Minibinder swaps against an actinomycete anti-sigma factor

The target was an anti-sigma factor from Actinomycetes, possibly a single domain of it.

Target sequence: MIIPEQVPPGRTLSVDVDGVPPVEPGPGVRVRTLPGMPGIRTWVIDLAPGAEWPGLDVHETCGEAYFVVSGEVIEGDRVHGPGTYVAFGPETSHRPRTETGARVFGFNHDVTA

Starting binder: MNRATREELREARRERREFMRRLREFVRRNPDAREDRAEKRAYLEALLREAKRRGRAFDAWIVMDLMAQWRREVEEAQ

Predicted structure:
Amino acid sequence: MIIPEQVPPGRTLSVDVDGVPPVEPGPGVRVRTLPGMPGIRTWVIDLAPGAEWPGLDVHETCGEAYFVVSGEVIEGDRVHGPGTYVAFGPETSHRPRTETGARVFGFNHDVTA
Amino acid sequence: MNRATREELREARRERREFMRRLREFVRRNPDAREDRAEKRAYLEALLREAKRRGRAFDAWIVMDLMAQWRREVEEAQ
């Protein structure tokens, strides 16, 4: 069972996001999985200037949401700047990219549960 | 959107479901990170290469997270 780190019962956890070692599933894409609640995969993604999510990101039975912390995220012909909240229902897909670079905070249902 | 695009989307979702099922089964069969480490690592690396080859960054991310978690568990169990 693939489970992101969870906050123990009765506990509070705070994390310096910049201190979380990222993984890089593609060029210019740095992903940090954060501790979270059961059934929710929570993350921060940094996209370098010019980066694009590698391949199509598909949502099958569960959705996704993210908040643009900094920079701009391009979704097709739409551009989302800082302070923008974006939510995707099930059976959606996208391939986000950036020209400026961007940091996004987000979450989705944990499809590995 | 045309019919080919809808078909491509359905196939991509099916591929993700199948890939995640294989990962869940691997984890279920291998509860102790210290046992058969080389074989387990080789299998996970093969899955990572498959995900990257197919352009499935989400799948690659999940495998990379699992490999990082497994490495930490081995180091802490020393």

Nothing here was measured: the structures were computed, and each swap's effect was inferred from a prediction of the interface.

The first mutant combined Arg16Val in binder helix 1 with Ile62Ser in helix 3, and the modelled interface deteriorated sharply. Arg16 had lain against target Val58 and hydrogen-bonded to its backbone, while Ile62 had rested on target Arg41. Valine cannot make that side-chain bond and serine offers little nonpolar surface, but the mutant could not be placed reliably and neither swap could be blamed alone.

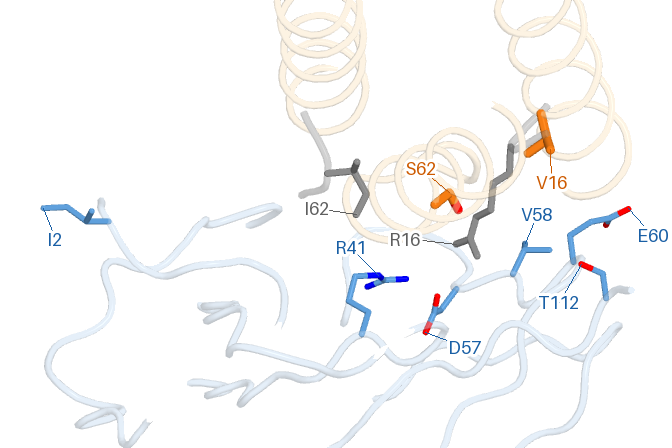
Arg16Val and Ile62Ser near target Arg41 and Val58, with old side chains in gray, new ones in orange and target residues in blue. The close-ups each come from a single predicted structure, whose polar contacts are dashed; some don't hold up in repeat predictions, and the text doesn't count them.

Ala57Gly, in helix 3, gave a large predicted gain. The alanine had sat against target Trp53 and Pro54, whereas glycine made a backbone-to-backbone hydrogen bond with Pro54. Removing the methyl group probably let the main chains draw closer. Binder Ala60 also met target Pro25, and binder Arg13 bonded to the backbone of target His59. This mutant became the current lead.

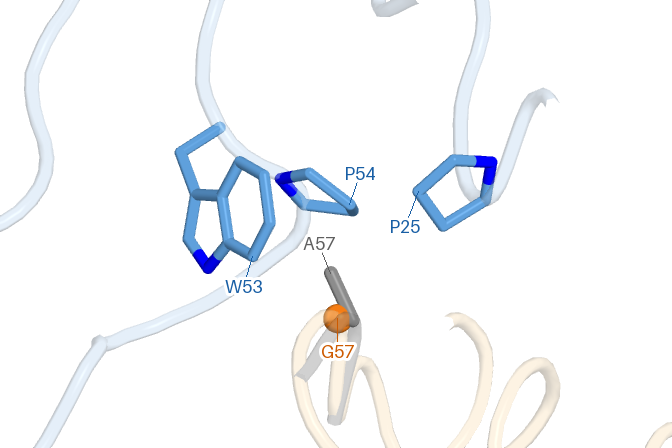
Ala57Gly with target Pro25, Trp53 and Pro54.

Met1Ser, at the binder's N terminus, left the prediction essentially unchanged and was not kept. Methionine had only grazed target Gly76 and Ser93, and serine made no lasting contact, so there was apparently little to lose.

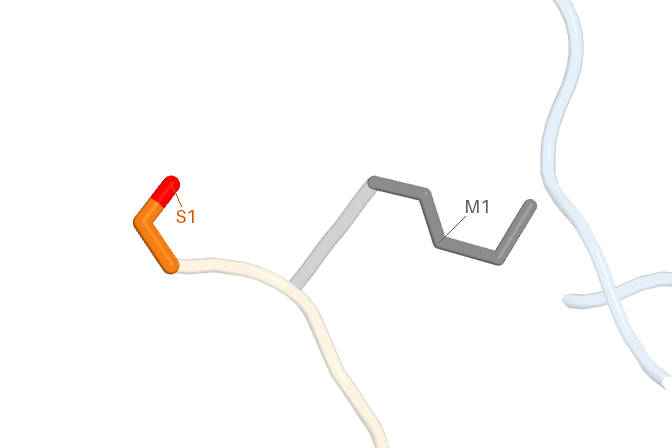
Met1Ser, with the old binder laid onto the new pose and no target residue close enough to draw.

With Lys52Arg in helix 2, the modelled interface held level. Lysine had brushed target Glu24 and Pro25, and arginine hydrogen-bonded to the Glu24 backbone. The new bond brought no evident advantage, and the current lead kept lysine.

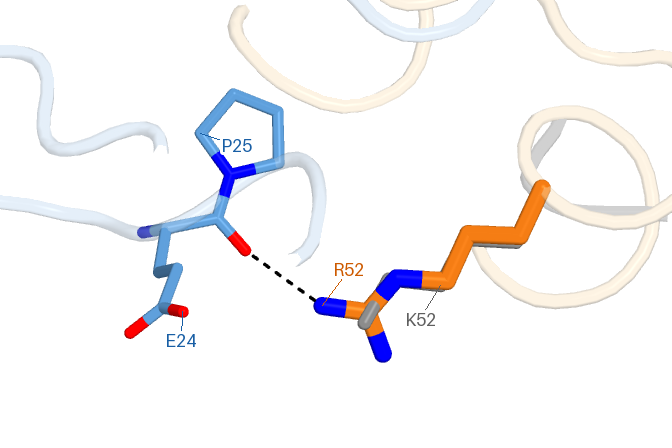
Lys52Arg beside target Glu24 and Pro25.

Ala12Ser in helix 1, paired with Lys52Met, came out far behind in the prediction. No dependable pose emerged. Serine put a hydroxyl where alanine had met the nonpolar target Val58, and methionine removed a positive charge near target Glu24. Either could have been costly.

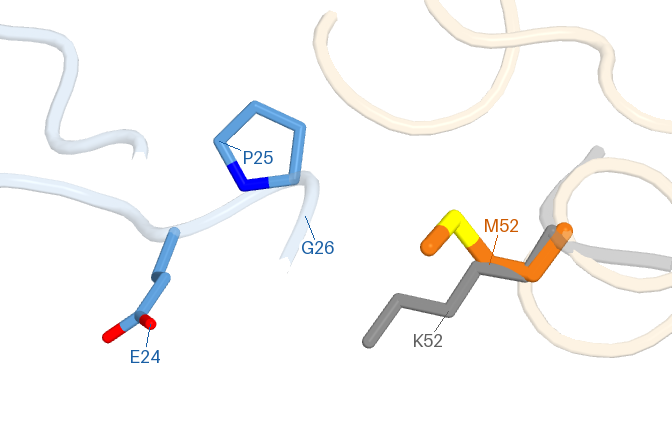
Lys52Met near target Glu24, Pro25 and Gly26, with the mutant laid onto the earlier design's pose.

Gln69Arg, in helix 3, brought a predicted loss. Glutamine had skimmed target Met1 and Ile3, while arginine formed a salt bridge with target Glu5. Binder Arg72 reached target Ile2, but binder Leu23 and Leu66 both lost hold of it. The ion pair may not have repaid the lost nonpolar contact.

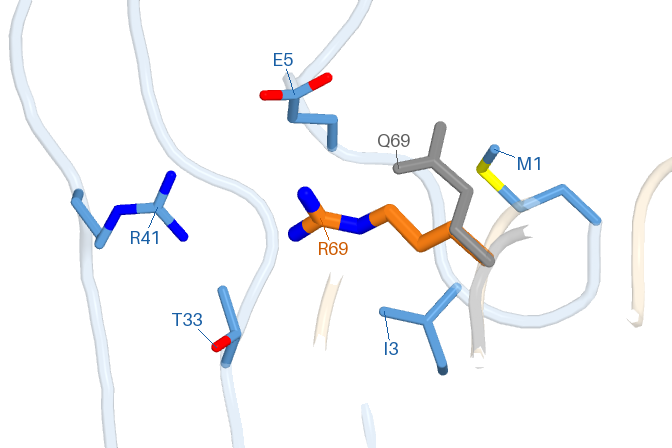
Gln69Arg with target Met1, Ile3 and Glu5.

The modelled interface also deteriorated with Ile62Leu. Isoleucine had touched target Ile2, Arg41 and Thr112, and leucine kept only Arg41. Binder Leu66 left target Ile2, and binder Arg13 lost its bond to target His59. The two side chains are equal in size, which suggested that isoleucine's branching near the backbone fitted this spot better.

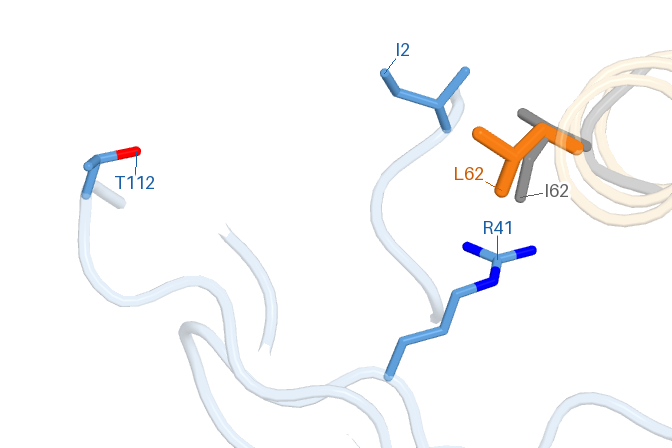
Ile62Leu among target Ile2, Arg41 and Thr112.

Gly55Gln, in the loop before helix 3, and Met64Leu, within that helix, together came out ahead in the prediction. Like the glycine, glutamine only skirted target Pro54, Gly55 and Leu56, though it also neared target Arg95. Leucine covered target Val23, Glu24 and Pro25 as methionine had, and its lower flexibility may have helped. Binder Trp61 gained target Trp53, and binder Val27 met target Ile2 as binder Leu66 left it. The credit could not be divided, and both swaps entered the current lead.

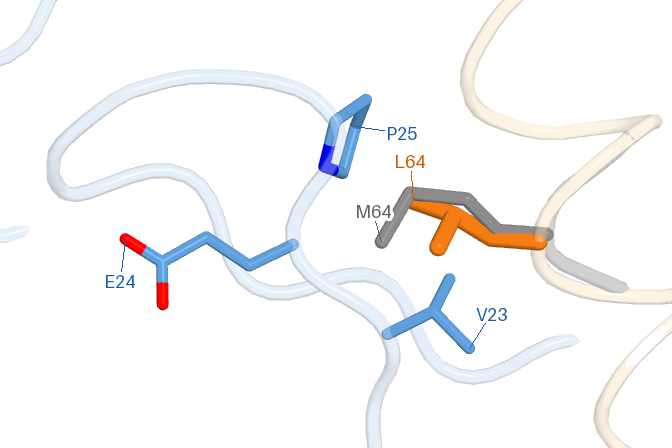
Met64Leu against target Val23, Glu24 and Pro25.

Gln55Phe produced a large predicted loss. Glutamine's contacts with the target loop around Pro54 had been faint, yet with phenylalanine the binder found no convincing placement. Those contacts did not explain the result, although a bulky nonpolar ring may suit this loop less than glycine or glutamine.

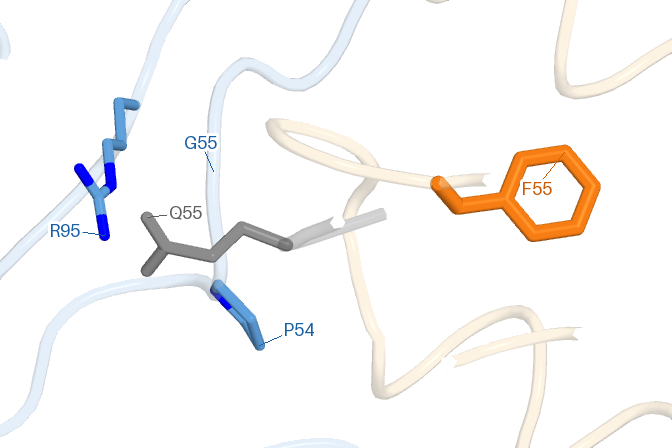
Gln55Phe near target Pro54, Gly55 and Arg95, with the mutant laid onto the earlier design's pose.

Leu23Phe, in helix 1, fell far behind in the prediction. Leucine had just reached target Ile2, and phenylalanine held no persistent target contact. The binder shifted: its Asn2 and Ala4 made backbone bonds to target Ser93 and Glu91, respectively, while its Arg13 lost target Val58, His59 and Thr92. The larger ring may have disturbed how the binder's helices fitted together.

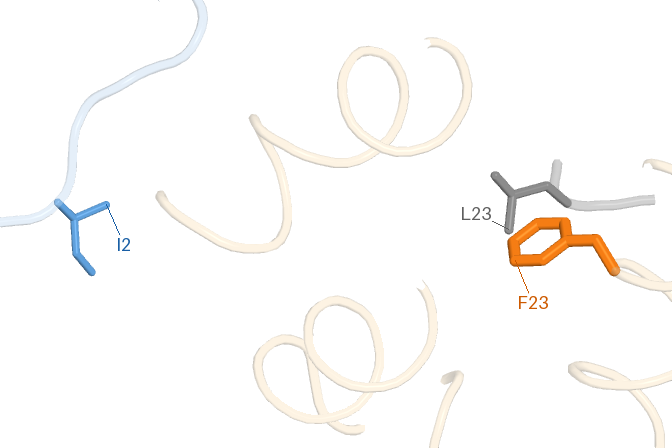
Leu23Phe with target Ile2.

The modelled interface deteriorated greatly with Arg24Ala in helix 1 plus Ile62Ala. Both original residues had leaned on target Ile2, and Ile62 on target Arg41 as well. Shortening both plausibly left Ile2 uncovered, but the pose was too uncertain to confirm this, and their effects could not be separated.

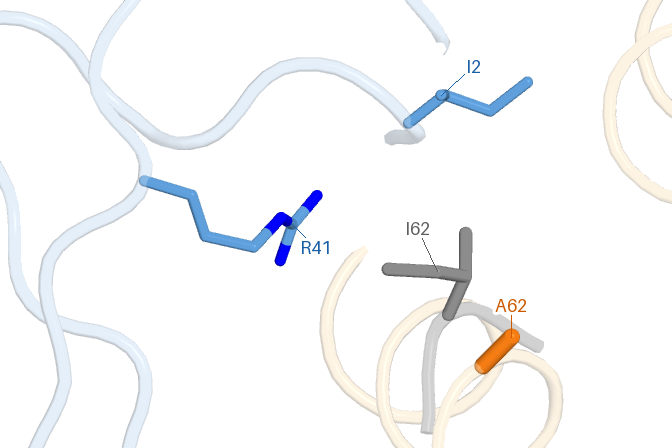
Ile62Ala near target Ile2 and Arg41, with the mutant laid onto the earlier design's pose.

Trp61Ile with Gln69Tyr, both in helix 3, gave a heavy predicted loss. Tryptophan had spanned target Pro25, Val31, Arg41, Trp43 and Trp53 and hydrogen-bonded to target Thr33. Isoleucine, smaller and with no side-chain donor, retained only Pro25, Val31 and Trp53. Tyrosine lost glutamine's hydrogen bond to the backbone of target Met1 and found no stable partner. The binder moved, and its Arg13 again let go of target Val58, His59 and Thr92. Both swaps removed contacts, so either may have contributed.

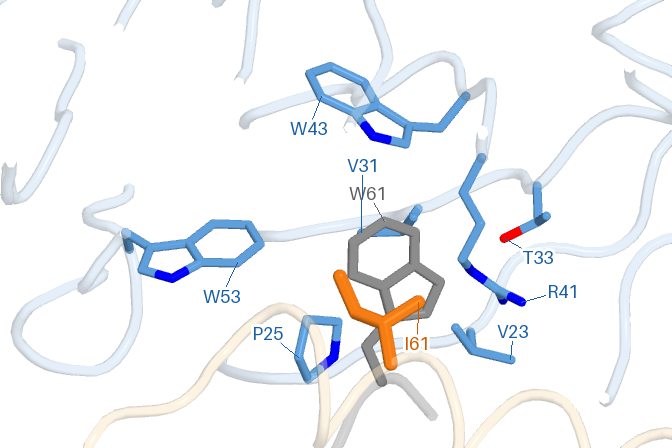
Trp61Ile among target Pro25, Val31, Thr33, Arg41, Trp43 and Trp53.

Lys52Ser came out far behind in the prediction. Lysine's light touch on target Glu24 and Pro25 hardly accounted for the absence of any reliable pose. Since arginine had been tolerated and the methionine-containing mutant had not, a long, positive side chain may matter here, either near target Glu24 or within the binder's own fold.

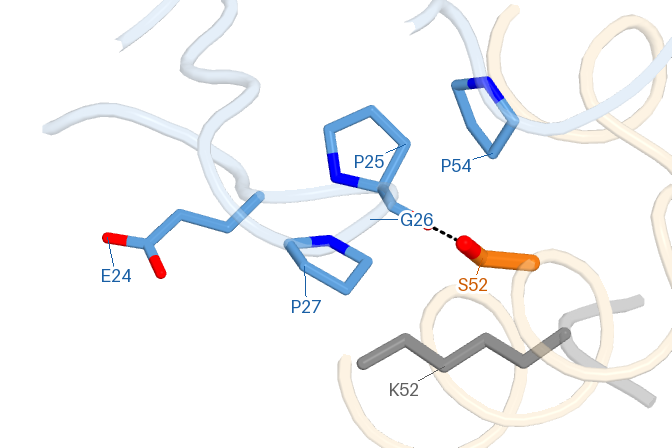
Lys52Ser near target Glu24 and Pro25, with the mutant laid onto the earlier design's pose.

Arg13Lys, in helix 1, made no real difference to the prediction. Lysine preserved the contacts with target Val58 and Glu60, and exchanged arginine's bonds to the backbone of target His59 and Thr92 for a salt bridge with target Glu91. Either long cation seemed to suit this acidic patch, and the current lead retained arginine.

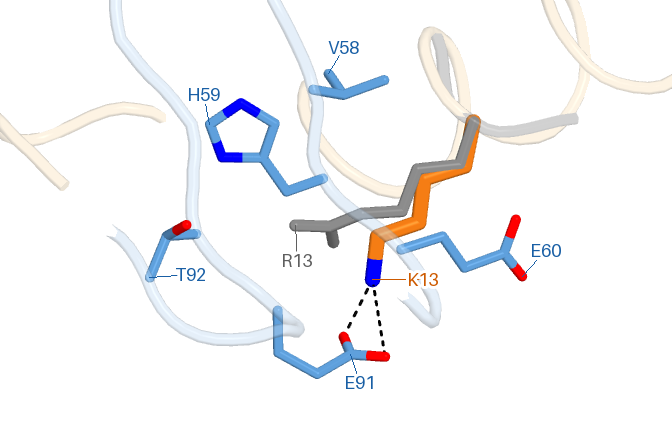
Arg13Lys with target Val58, His59, Glu60, Glu91 and Thr92.

A predicted loss followed Asp65Tyr in helix 3. Aspartate had hydrogen-bonded to target Thr33 and formed a salt bridge with target Arg41. Tyrosine merely rested against target Pro4 and Thr33, and binder Ile62 lost Arg41, although binder Phe58 picked it up. The added ring contact apparently could not replace a well-placed negative charge.

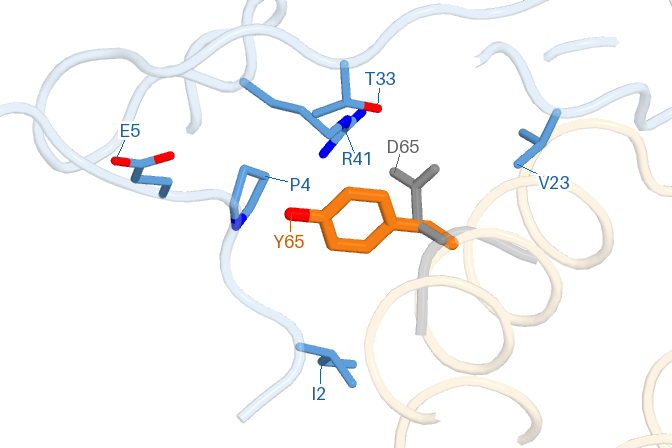
Asp65Tyr with target Pro4, Thr33 and Arg41.

With Ile62Glu, the modelled interface deteriorated severely. Glutamate might have paired with target Arg41, but no trustworthy pose formed. It probably placed a charge where target Ile2 and the hydrocarbon stem of Arg41 had been met by a closely fitting nonpolar group.

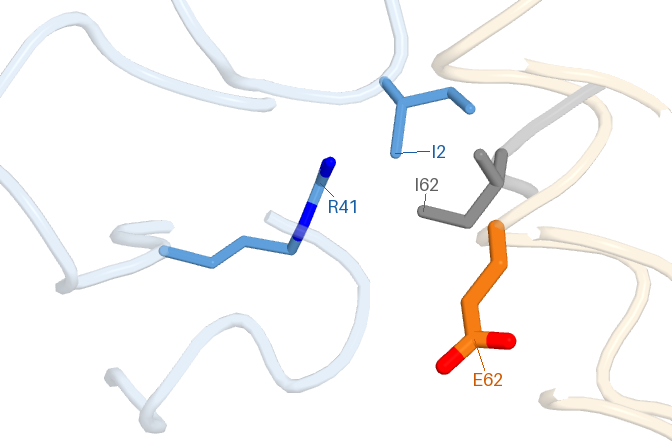
Ile62Glu near target Ile2 and Arg41, with the mutant laid onto the earlier design's pose.

Arg24Asn with Leu66Met in helix 3 finished about even in the prediction and was not adopted. The binder residues traded partners: position 24 moved from target Ile2 to target Met1, bonding to its backbone, and position 66 moved from Met1 to Ile2. Binder Val27 lost Ile2, but the target's N terminus stayed covered, which may explain the tie.

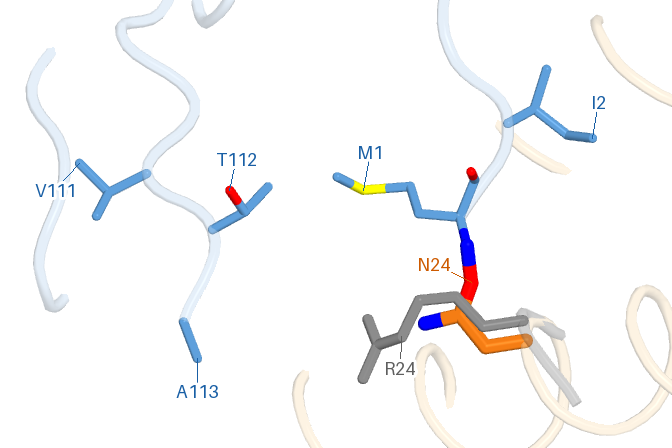
Arg24Asn beside target Met1 and Ile2.

Gly57Pro with Asp65Glu came out behind in the prediction. Proline touched target Trp53, Pro54 and Gly55 but, lacking a backbone NH, did not keep glycine's bond to Pro54. The longer glutamate held target Thr33 and reached target Val23, yet lost the salt bridge to target Arg41. Binder Arg13 also lost its bonds to the target backbone, and binder Arg17 left target Glu60. Neither swap was isolated.

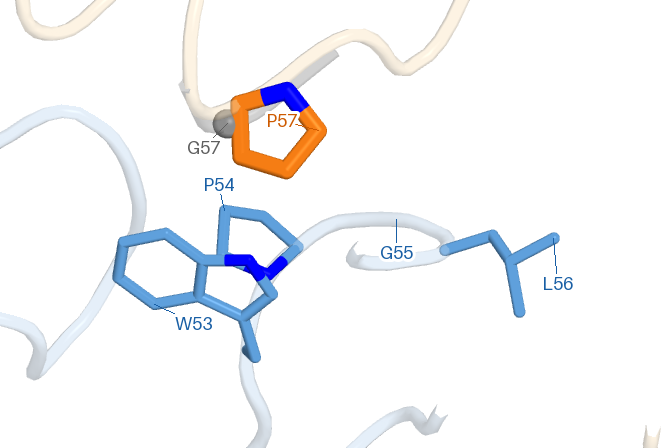
Gly57Pro with target Trp53, Pro54, Gly55 and Leu56.

The best design carried Gly55Gln, Ala57Gly and Met64Leu. Its interface was predicted with confidence and came out far ahead of the start.

Final binder: MNRATREELREARRERREFMRRLREFVRRNPDAREDRAEKRAYLEALLREAKRRQRGFDAWIVLDLMAQWRREVEEAQ

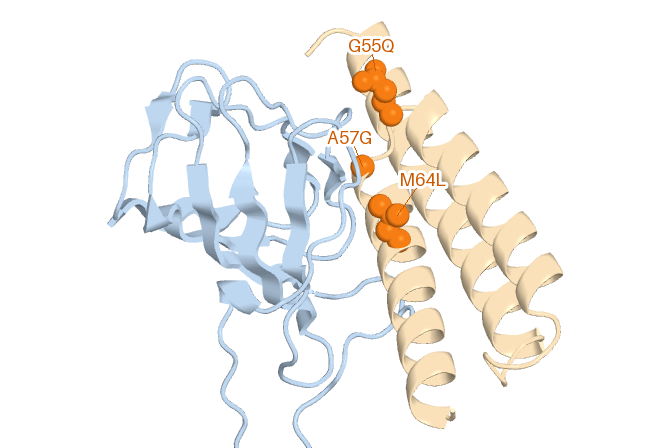
The whole final complex, with the target pale blue, the binder pale orange and side chains that differ from the start as orange spheres.

Overall, the predictions favored a binder whose helix 3 fitted closely against the target. That meant glycine at 57 for backbone contact with target Pro54, and isoleucine at 62 against target Ile2 and Arg41. It also meant aspartate at 65 for target Thr33 and Arg41. Tryptophan at 61 covered the patch around target Val31 and Trp43, and leucine at 64 covered target Val23 to Pro25, though neither position was tested alone. Gln69 and nonpolar side chains at 27 and 66 held the target's N terminus.

On helix 1, the favored design set Ala12 against target Val58 and arginines at 13, 16 and 17 along the acidic surface of target Asp57, Glu60 and Glu91, with lysine acceptable at 13. The predictions also favored lysine or arginine at 52, despite its sparse contacts. They disfavored phenylalanine at 23 or 55, serine at 52, leucine or glutamate at 62, tyrosine at 65 and arginine at 69.